Client: The target is an alpha/beta hydrolase-fold protein from Priestia koreensis: MQSDTAMAGSSSGGVISTYAMCRYPSIFTRVAALSNAYWLCQQEIETLLEESDLSDVKRFYFDVGTNEQTATFGSDVYLHSNRSVKELLDRTDVPHRFDIIEDAVHNEIAWRERFPAILRYLYEK

The starting antibody Fv is: VH: QVQLQESGPGLVAPSQSLSITCTVSGFSSNTYNDNWVRQPPGKGLEWLGMINMFGITKYNSALKSRLSISKDNSKSQVFLKMNSLHTDDTARYYCARLGDSLKDYWGQGTTLTVSS VL: DIVLTQSPASLSASVGETVTITCRASGNIGSNLAWYQQKQGKSPQLLVYSASNLADGVPSRFSGSGSGTQYSLKINSLQPEDFGSYYCQHISYSSSTFGGGTKLEIK

In silico complex, binder last:
């Protein structure tokens, strides 16, 4: 019935992965969203999270670093944006894990370093 | 190399509508916001609105009733429409693309003159 | 809506001097403030993002600082190419605004 397919992304790809979880929760039952740029569509993604039936979701991992500096926004916006999603999900039954990664920056090297542990979380018990 | 180019009508009569096109080339990232900014002669920059990569729009609240921003991803184009033009809408109109990198990209702007 | 009050509106200085331009926000903007340079007849160019980080290719004589509602751009040892207009900008997820600008002229 449910797929065992994972989806993962960072920055706007984290937003896309979260969207995919909401739209196709029976397909993307394991999702990792890293350093998420939820501020791109904060109200829209939070509304989607609230209104979606996520009962098929087995694991949702998401995170944000403490040093997410970009030309568009700094770390405070990234932290606030992701914490808001965390507070919303804490009011649901969706199995989720949220990490704040000390000193992590907004780049592919930082994301690659933490991905093996994230993949283990997505598929272990 | 990333390039943004604005094209518009140049001269428009009051009460008419404006349509300006921004054509983007050479950009490969999928994380960005596209902004419209204008600058009246001898004056400062005024943000008009944005459309992001997801198609979500936001507008300057003072101008919102007259503005519409849209895009055509297949042509890599962003559109600004403004209705009910006034002479004080005379300005240079810029498009700018901001990504989540350390760099932004601006067109050279196109001048709109609103005159009878 | 956030209002940015930029000062001074104009400033005269000589090559080699150090100048400071300020930008005051009507509410806490969490260091979501950028600085732009615009030379006569040219498009704006990003100098500083997130209050204090230099954009790629910007000389180290530029520095940004501030937090909360008070922000500054400092230009050490002015060069001839630094004369022009400077704007602060705040970007939120729902809107953006520019300061009124500062025209920096050669004395």
């Amino acid at each position: 019935m449910q797929s065992d397919t994972a989806m993962a992304g960072s920055s706007s790809g984290g937003v896309i992965s979260t969207y995919a979880m909401c739209r196709y929760p029976s397909i993307f039952t394991r999702v990792a969203a890293l350093s998420n740029a939820y501020w791109l569509c904060q109200q829209e993604i939070e509304t989607l999270l609230e209104e979606s039936d996520l009962s098929d979701v087995k694991r949702f991992y998401f995170d944000v670093g403490t040093n997410e500096q970009t030309a568009t926004f700094g770390s405070d916006v990234y932290l606030h944006s992701n914490r808001s999603v965390k507070e919303l999900l804490d009011r649901t039954d969706v199995p989720h894990r949220f990490d704040i990664i000390e000193d992590a920056v907004h780049n592919e090297i930082a994301w690659r370093e933490r991905f093996p542990a994230i993949l283990r979380y997505l598929y272990e018990k | 190399q990333v390039q943004l180019q604005e094209s518009g009508p140049g001269l428009v009569a009051p009460s008419q509508s404006l349509s300006i096109t921004c054509t983007v080339s050479g950009f490969s990232s999928n994380t960005y916001n596209d902004n419209w900014v204008r600058q009246p002669p001898g004056k400062g920059l005024e943000w008009l609105g944005m459309i992001n990569m997801f198609g979500i729009t936001k507008y300057n609240s003072a101008l919102k009733s007259r503005l519409s921003i849209s895009k055509d991803n297949s042509k890599s184009q962003v559109f600004l429409k403004m209705n009910s033009l006034h002479t004080d809408d005379t300005a240079r109109y810029y498009c700018a693309r901001l990504g989540d990198s350390l760099k932004d990209y601006w067109g050279q702007g196109t001048t709109l003159t609103v005159s009878s | 809506d956030i209002v940015l009050t930029q000062s001074p509106a104009s400033l005269s200085a000589s090559v080699g001097e150090t100048v400071t331009i300020t930008c005051r926000a009507s509410g806490n903007i969490g260091s979501n403030l950028a600085w732009y340079q615009q030379k006569q007849g040219k498009s704006p160019q990003l100098l500083v993002y997130s209050a204090s980080n230099l954009a790629d290719g910007v000389p180290s004589r530029f520095s940004g600082s501030g937090s909360g509602t008070q922000y500054s751009l400092k230009i050490n040892s002015l060069q001839p190419e630094d004369f022009g207009s400077y704007y602060c900008q705040h970007i939120s997820y729902s809107s953006s605004t520019f300061g009124g600008g500062t025209k920096l002229e050669i004395k």

Consultant: Every structure and every effect on binding described here comes from computation, not from experiment.

Client: Numbering each chain sequentially, with target residues unprefixed, what does H:L102R/L:Y93F do?

Consultant: It is predicted to destabilize the complex greatly. H:L102 grazes A71 and L:Y93 rests against W39, but the variant has no reliable pose. Either the added charge or the lost hydroxyl could be responsible.

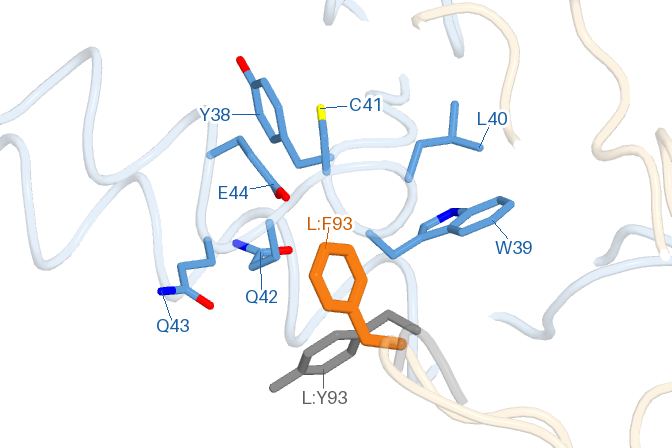
L:Y93F is overlaid on the earlier pose near W39 and Q42, with the old side chain gray, the new one orange and the target blue. The close-ups each come from a single predicted structure, whose polar contacts are dashed; some don't hold up in repeat predictions, and the text doesn't count them.

Client: What about H:K58Y/L:Y49Q?

Consultant: Predicted affinity decreases sharply. H:K58 sits at the edge of E44, while L:Y49 lies against Q69, T70 and A71. A possible charge attraction and an aromatic surface disappear together, and no dependable placement shows which matters.

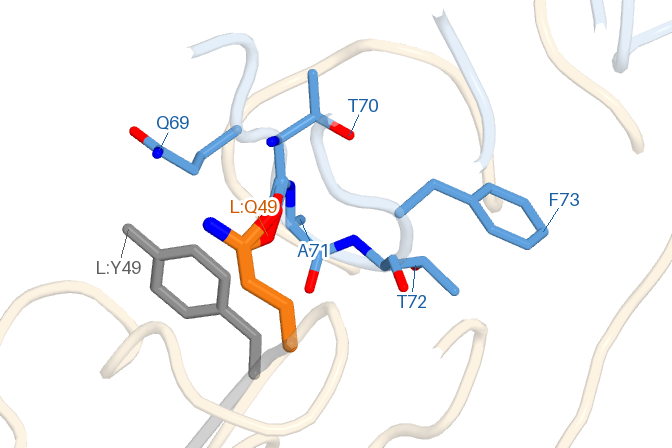
L:Y49Q is shown with Q69, T70 and A71.

Client: And pairing H:K58Y/H:L102R?

Consultant: That is a far poorer predicted binder, with an uncertain pose. The original residues only brush E44 and A71, respectively, so their contacts do not explain so large a drop.

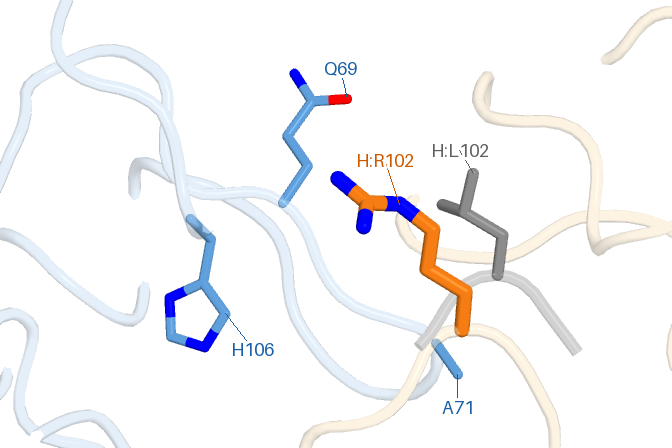
H:L102R appears with Q69, A71 and H106.

Client: How does H:K58M/L:S50D fare?

Consultant: It is predicted to be very damaging, and its contacts are unresolved. Methionine removes the positive charge near E44. L:S50 hydrogen-bonds to the backbone of G74, and aspartate, normally unable to donate a side-chain hydrogen bond, may not replace it.

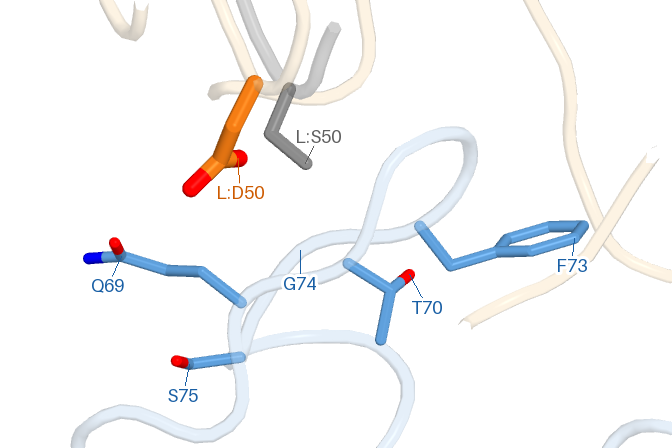
L:S50D is drawn with F73, G74 and S75.

Client: What happens with H:S101N/L:Y93R?

Consultant: Predicted affinity decreases, and no convincing pose emerges. H:S101 bonds to A71 backbone to backbone, which asparagine could in principle preserve. Losing the L:Y93 ring against W39 is a plausible cost, though this trial does not isolate it.

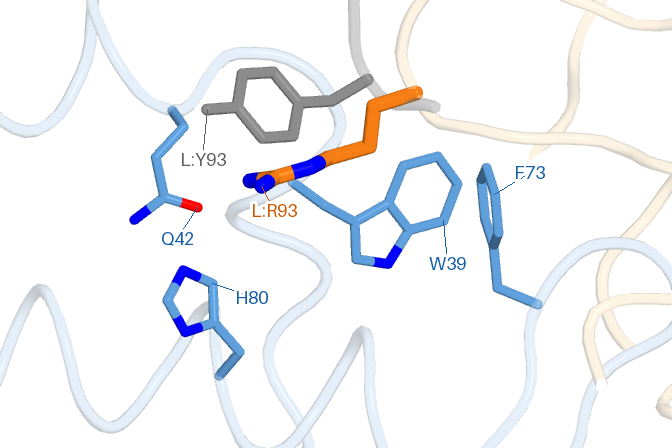
L:Y93R is shown with W39, Q42, F73 and H80.

Client: What of H:F54L/H:L98R/H:G99W?

Consultant: These changes are predicted to destabilize the complex severely. Originally, H:F54 nestles against V15, I16, L40 and C41, H:L98 skims T72, and the H:G99 backbone hydrogen-bonds to T72. The variant cannot be placed reliably, but leucine may underfill the hydrophobic patch, while arginine and tryptophan may crowd CDR-H3.

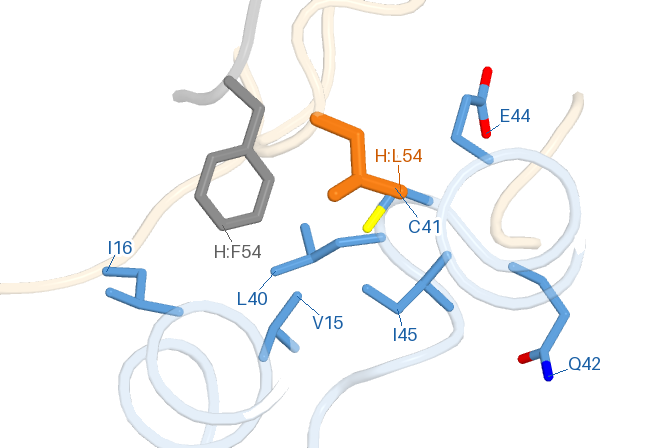
H:F54L is overlaid on the earlier pose near V15, I16, L40 and C41.

Client: How about H:I56V/H:S101E/H:D104T?

Consultant: This is a better predicted binder and becomes the running best. H:V56 lies against E44, whereas isoleucine met C41. H:E101 keeps the backbone bond to A71, and H:T104 brushes A71 where aspartate had no lasting contact.

Elsewhere, H:M53 gains V15, H:F54 trades I16 and L40 for Y19, and H:D100 exchanges packing against T70 for a hydrogen bond to the S12 backbone. The benefit may come from this broader resettling.

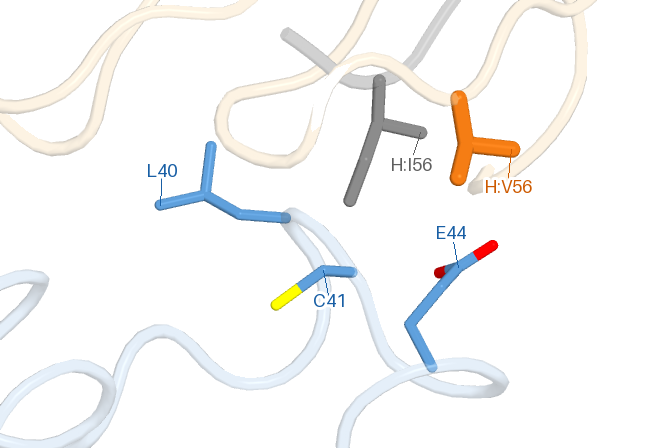
H:I56V appears with L40, C41 and E44.

Client: On that background, what does H:T31V/H:L98Q/H:E101P do?

Consultant: Predicted affinity decreases steeply, leaving no trustworthy pose. Valine lacks the hydroxyl that H:T31 can use to bond to S12, and glutamine puts a polar group where leucine grazes T72. Proline restricts the loop and lacks an amide hydrogen, which may disrupt the backbone bond to A71.

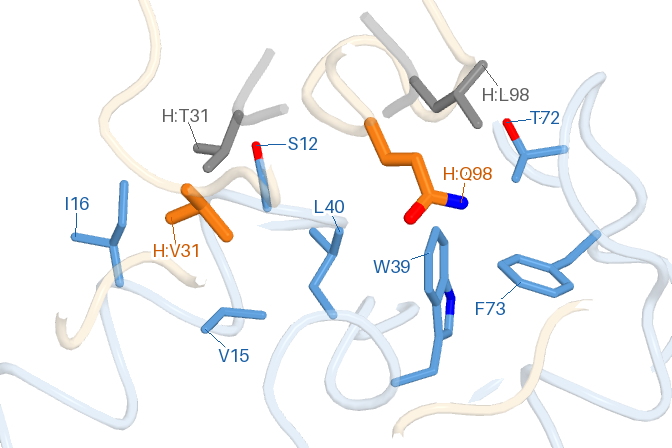
H:T31V and H:L98Q are shown with S12, W39, L40 and T72.

Client: And L:Y49H/L:I91T?

Consultant: The pair is predicted to be highly damaging. In the running best, L:Y49 covers Q69, T70 and A71, and L:I91 meets F73. Both replacements are smaller and more polar, so they may weaken packing, although their own contacts are uncertain.

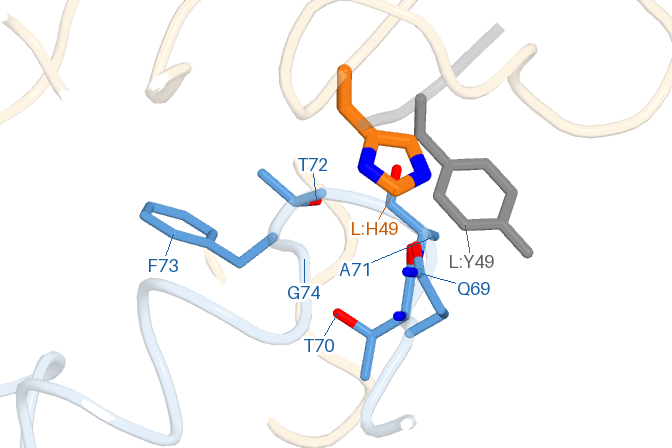
L:Y49H is drawn with Q69, T70 and A71.

Client: What comes of H:T31A/L:Y49Q?

Consultant: Predicted affinity increases, and both changes join the running best. H:A31 still touches S12 but loses the hydrogen bond, while L:Q49 retains none of tyrosine's steady contacts. These losses do not explain the gain. They do show that neither the threonine hydroxyl nor the tyrosine ring is essential here, so their removal cannot simply be blamed for the earlier drops.

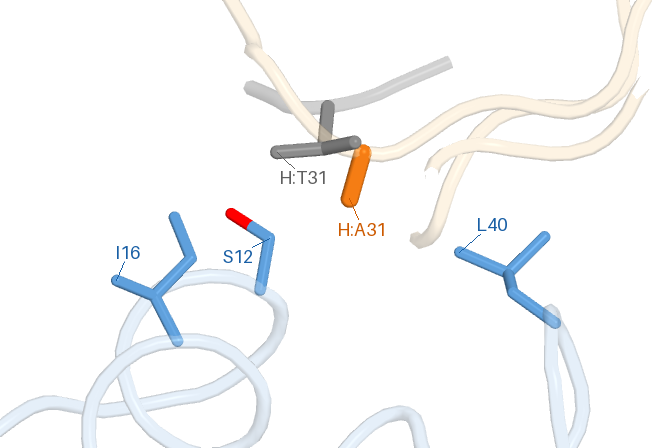
H:T31A appears with S12, I16 and L40.

Client: How does L:N32R/L:S94T compare?

Consultant: It is predicted to stabilize the complex and is carried forward. L:N32 has no persistent partner, but L:R32 reaches F73 and V77, probably because arginine's length offers surface for packing. L:T94 gives up serine's faint contact with Q43. Arginine seems the likelier contributor, though it is not tried alone.

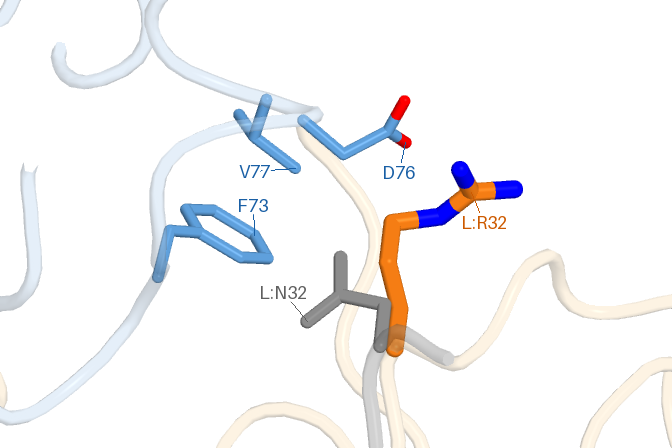
L:N32R is shown with F73, D76 and V77, with the old binder overlaid on the new pose.

Client: What about H:M53I/H:L98I?

Consultant: This trial is predicted to be advantageous and gives the new running best. H:I53 keeps methionine's contacts with L40 and C41 but releases V15. H:I98 presses against W39, whereas leucine only skimmed T72. H:L102 also gains Y78, and L:N53 gains F73. Isoleucine branches close to the backbone, which may help shape the loops against these hydrophobic residues.

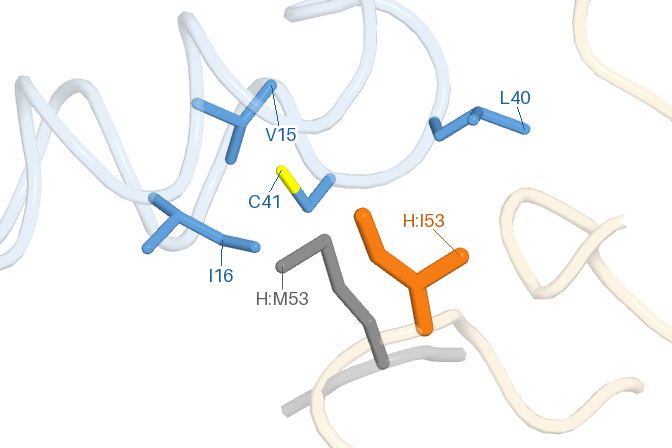
H:M53I is drawn with V15, L40 and C41.

Client: What is the effect of H:L102I/L:Y93S?

Consultant: It yields a much poorer predicted binder. By now H:L102 fits against W39, Q69, V77 and Y78, while L:Y93 contacts W39 and Q42 and hydrogen-bonds to H80. In the variant's shifted pose, H:I102 merely brushes A71 and T72, and L:S93 scarcely reaches W39, Q42 and Q43. H:F54 loses V15 and L:N53 loses F73. New hydrogen bonds from H:D100 to S12 apparently cannot offset the lost packing.

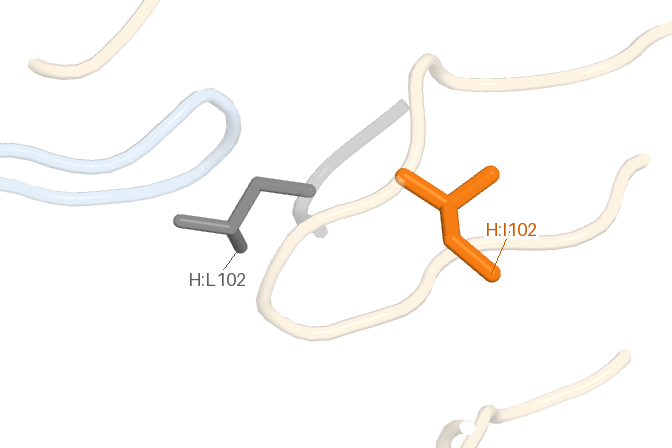
H:L102I is shown with the old binder overlaid on the new pose and no target residue near enough to draw.

Client: And H:A31V/H:F54Y?

Consultant: Predicted affinity decreases greatly, with no credible placement. H:A31 lightly touches S12 and L40, and H:F54 sits against V15, C41, E44 and I45. Tyrosine's hydroxyl may suit that mostly nonpolar patch poorly. Valine at H:31 also appears in an earlier loss, however, so either change could matter.

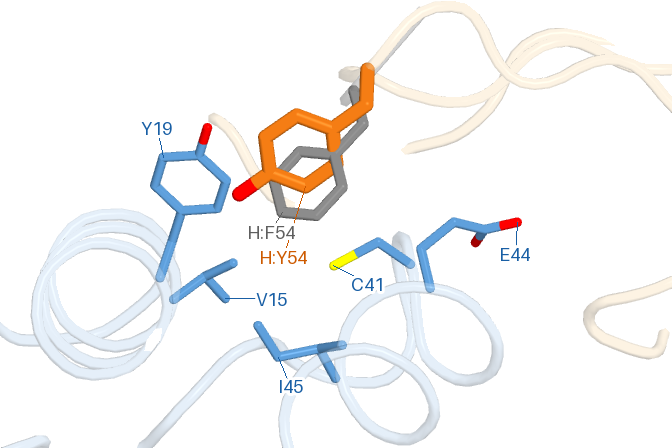
H:F54Y is overlaid on the earlier pose near V15, C41, E44 and I45.

Client: How does L:S50K/L:T94Q do?

Consultant: It is predicted to destabilize the complex substantially. L:K50 forms a salt bridge with D76, where serine only grazed D76 and V77, and L:Q94 firms up a faint contact with Q43. Yet the pose moves, separating H:L102 from Q69 and L:N53 from F73. The longer side chains may gain local contacts at the expense of overall fit.

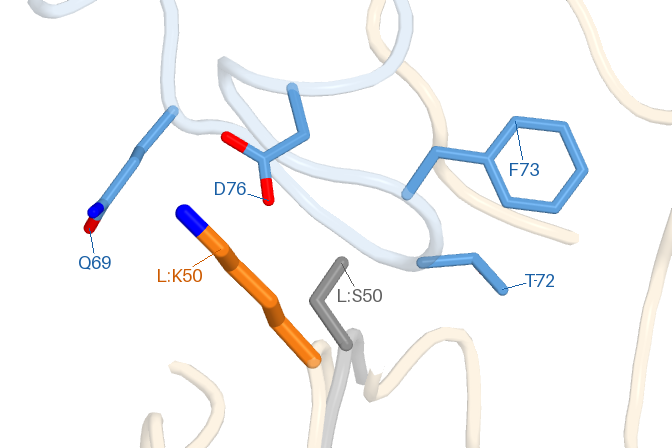
L:S50K appears with Q69, F73 and D76, with the old binder overlaid on the new pose.

Client: Which design is best overall?

Consultant: The one from the H:M53I/H:L98I trial, a far better predicted binder than the start, with a confidently modelled interface. It carries H:T31A/H:M53I/H:I56V/H:L98I/H:S101E/H:D104T and L:N32R/L:Y49Q/L:S94T.

Its sequence is: VH: QVQLQESGPGLVAPSQSLSITCTVSGFSSNAYNDNWVRQPPGKGLEWLGMINIFGVTKYNSALKSRLSISKDNSKSQVFLKMNSLHTDDTARYYCARIGDELKTYWGQGTTLTVSS VL: DIVLTQSPASLSASVGETVTITCRASGNIGSRLAWYQQKQGKSPQLLVQSASNLADGVPSRFSGSGSGTQYSLKINSLQPEDFGSYYCQHISYTSSTFGGGTKLEIK

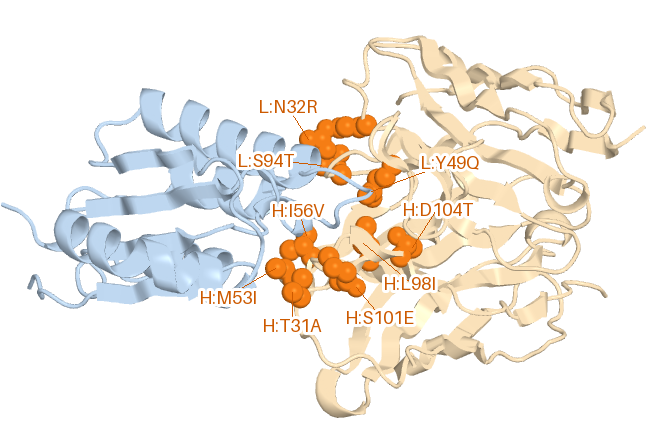
The final complex has the target pale blue, the binder pale orange and the side chains that differ from the start as orange spheres.

Client: What does this target want from a binder?

Consultant: The predictions favor close hydrophobic packing in two regions. Aliphatic H:I98 and H:L102 and aromatic L:Y93 gather around W39, with H:L102 also reaching V77 and Y78. Nonpolar H:I53, H:F54 and H:V56 together cover V15, L40, C41, E44 and I45.

Around these, they favor polar partners: positive H:K58 for Q43 and E44, H:N52 for E44, H:N33 for the L40 backbone, H:D100 for S11 and Y78, L:D56 for T70, and L:R32 and L:Y93 for H80.

Because changes always come in groups, the cautions are inferences. The predictions favor keeping H:F54, H:K58, H:G99, H:L102, L:I91 and L:Y93, and avoiding valine at H:31, polar side chains at H:98, proline at H:101 and either charge at L:50.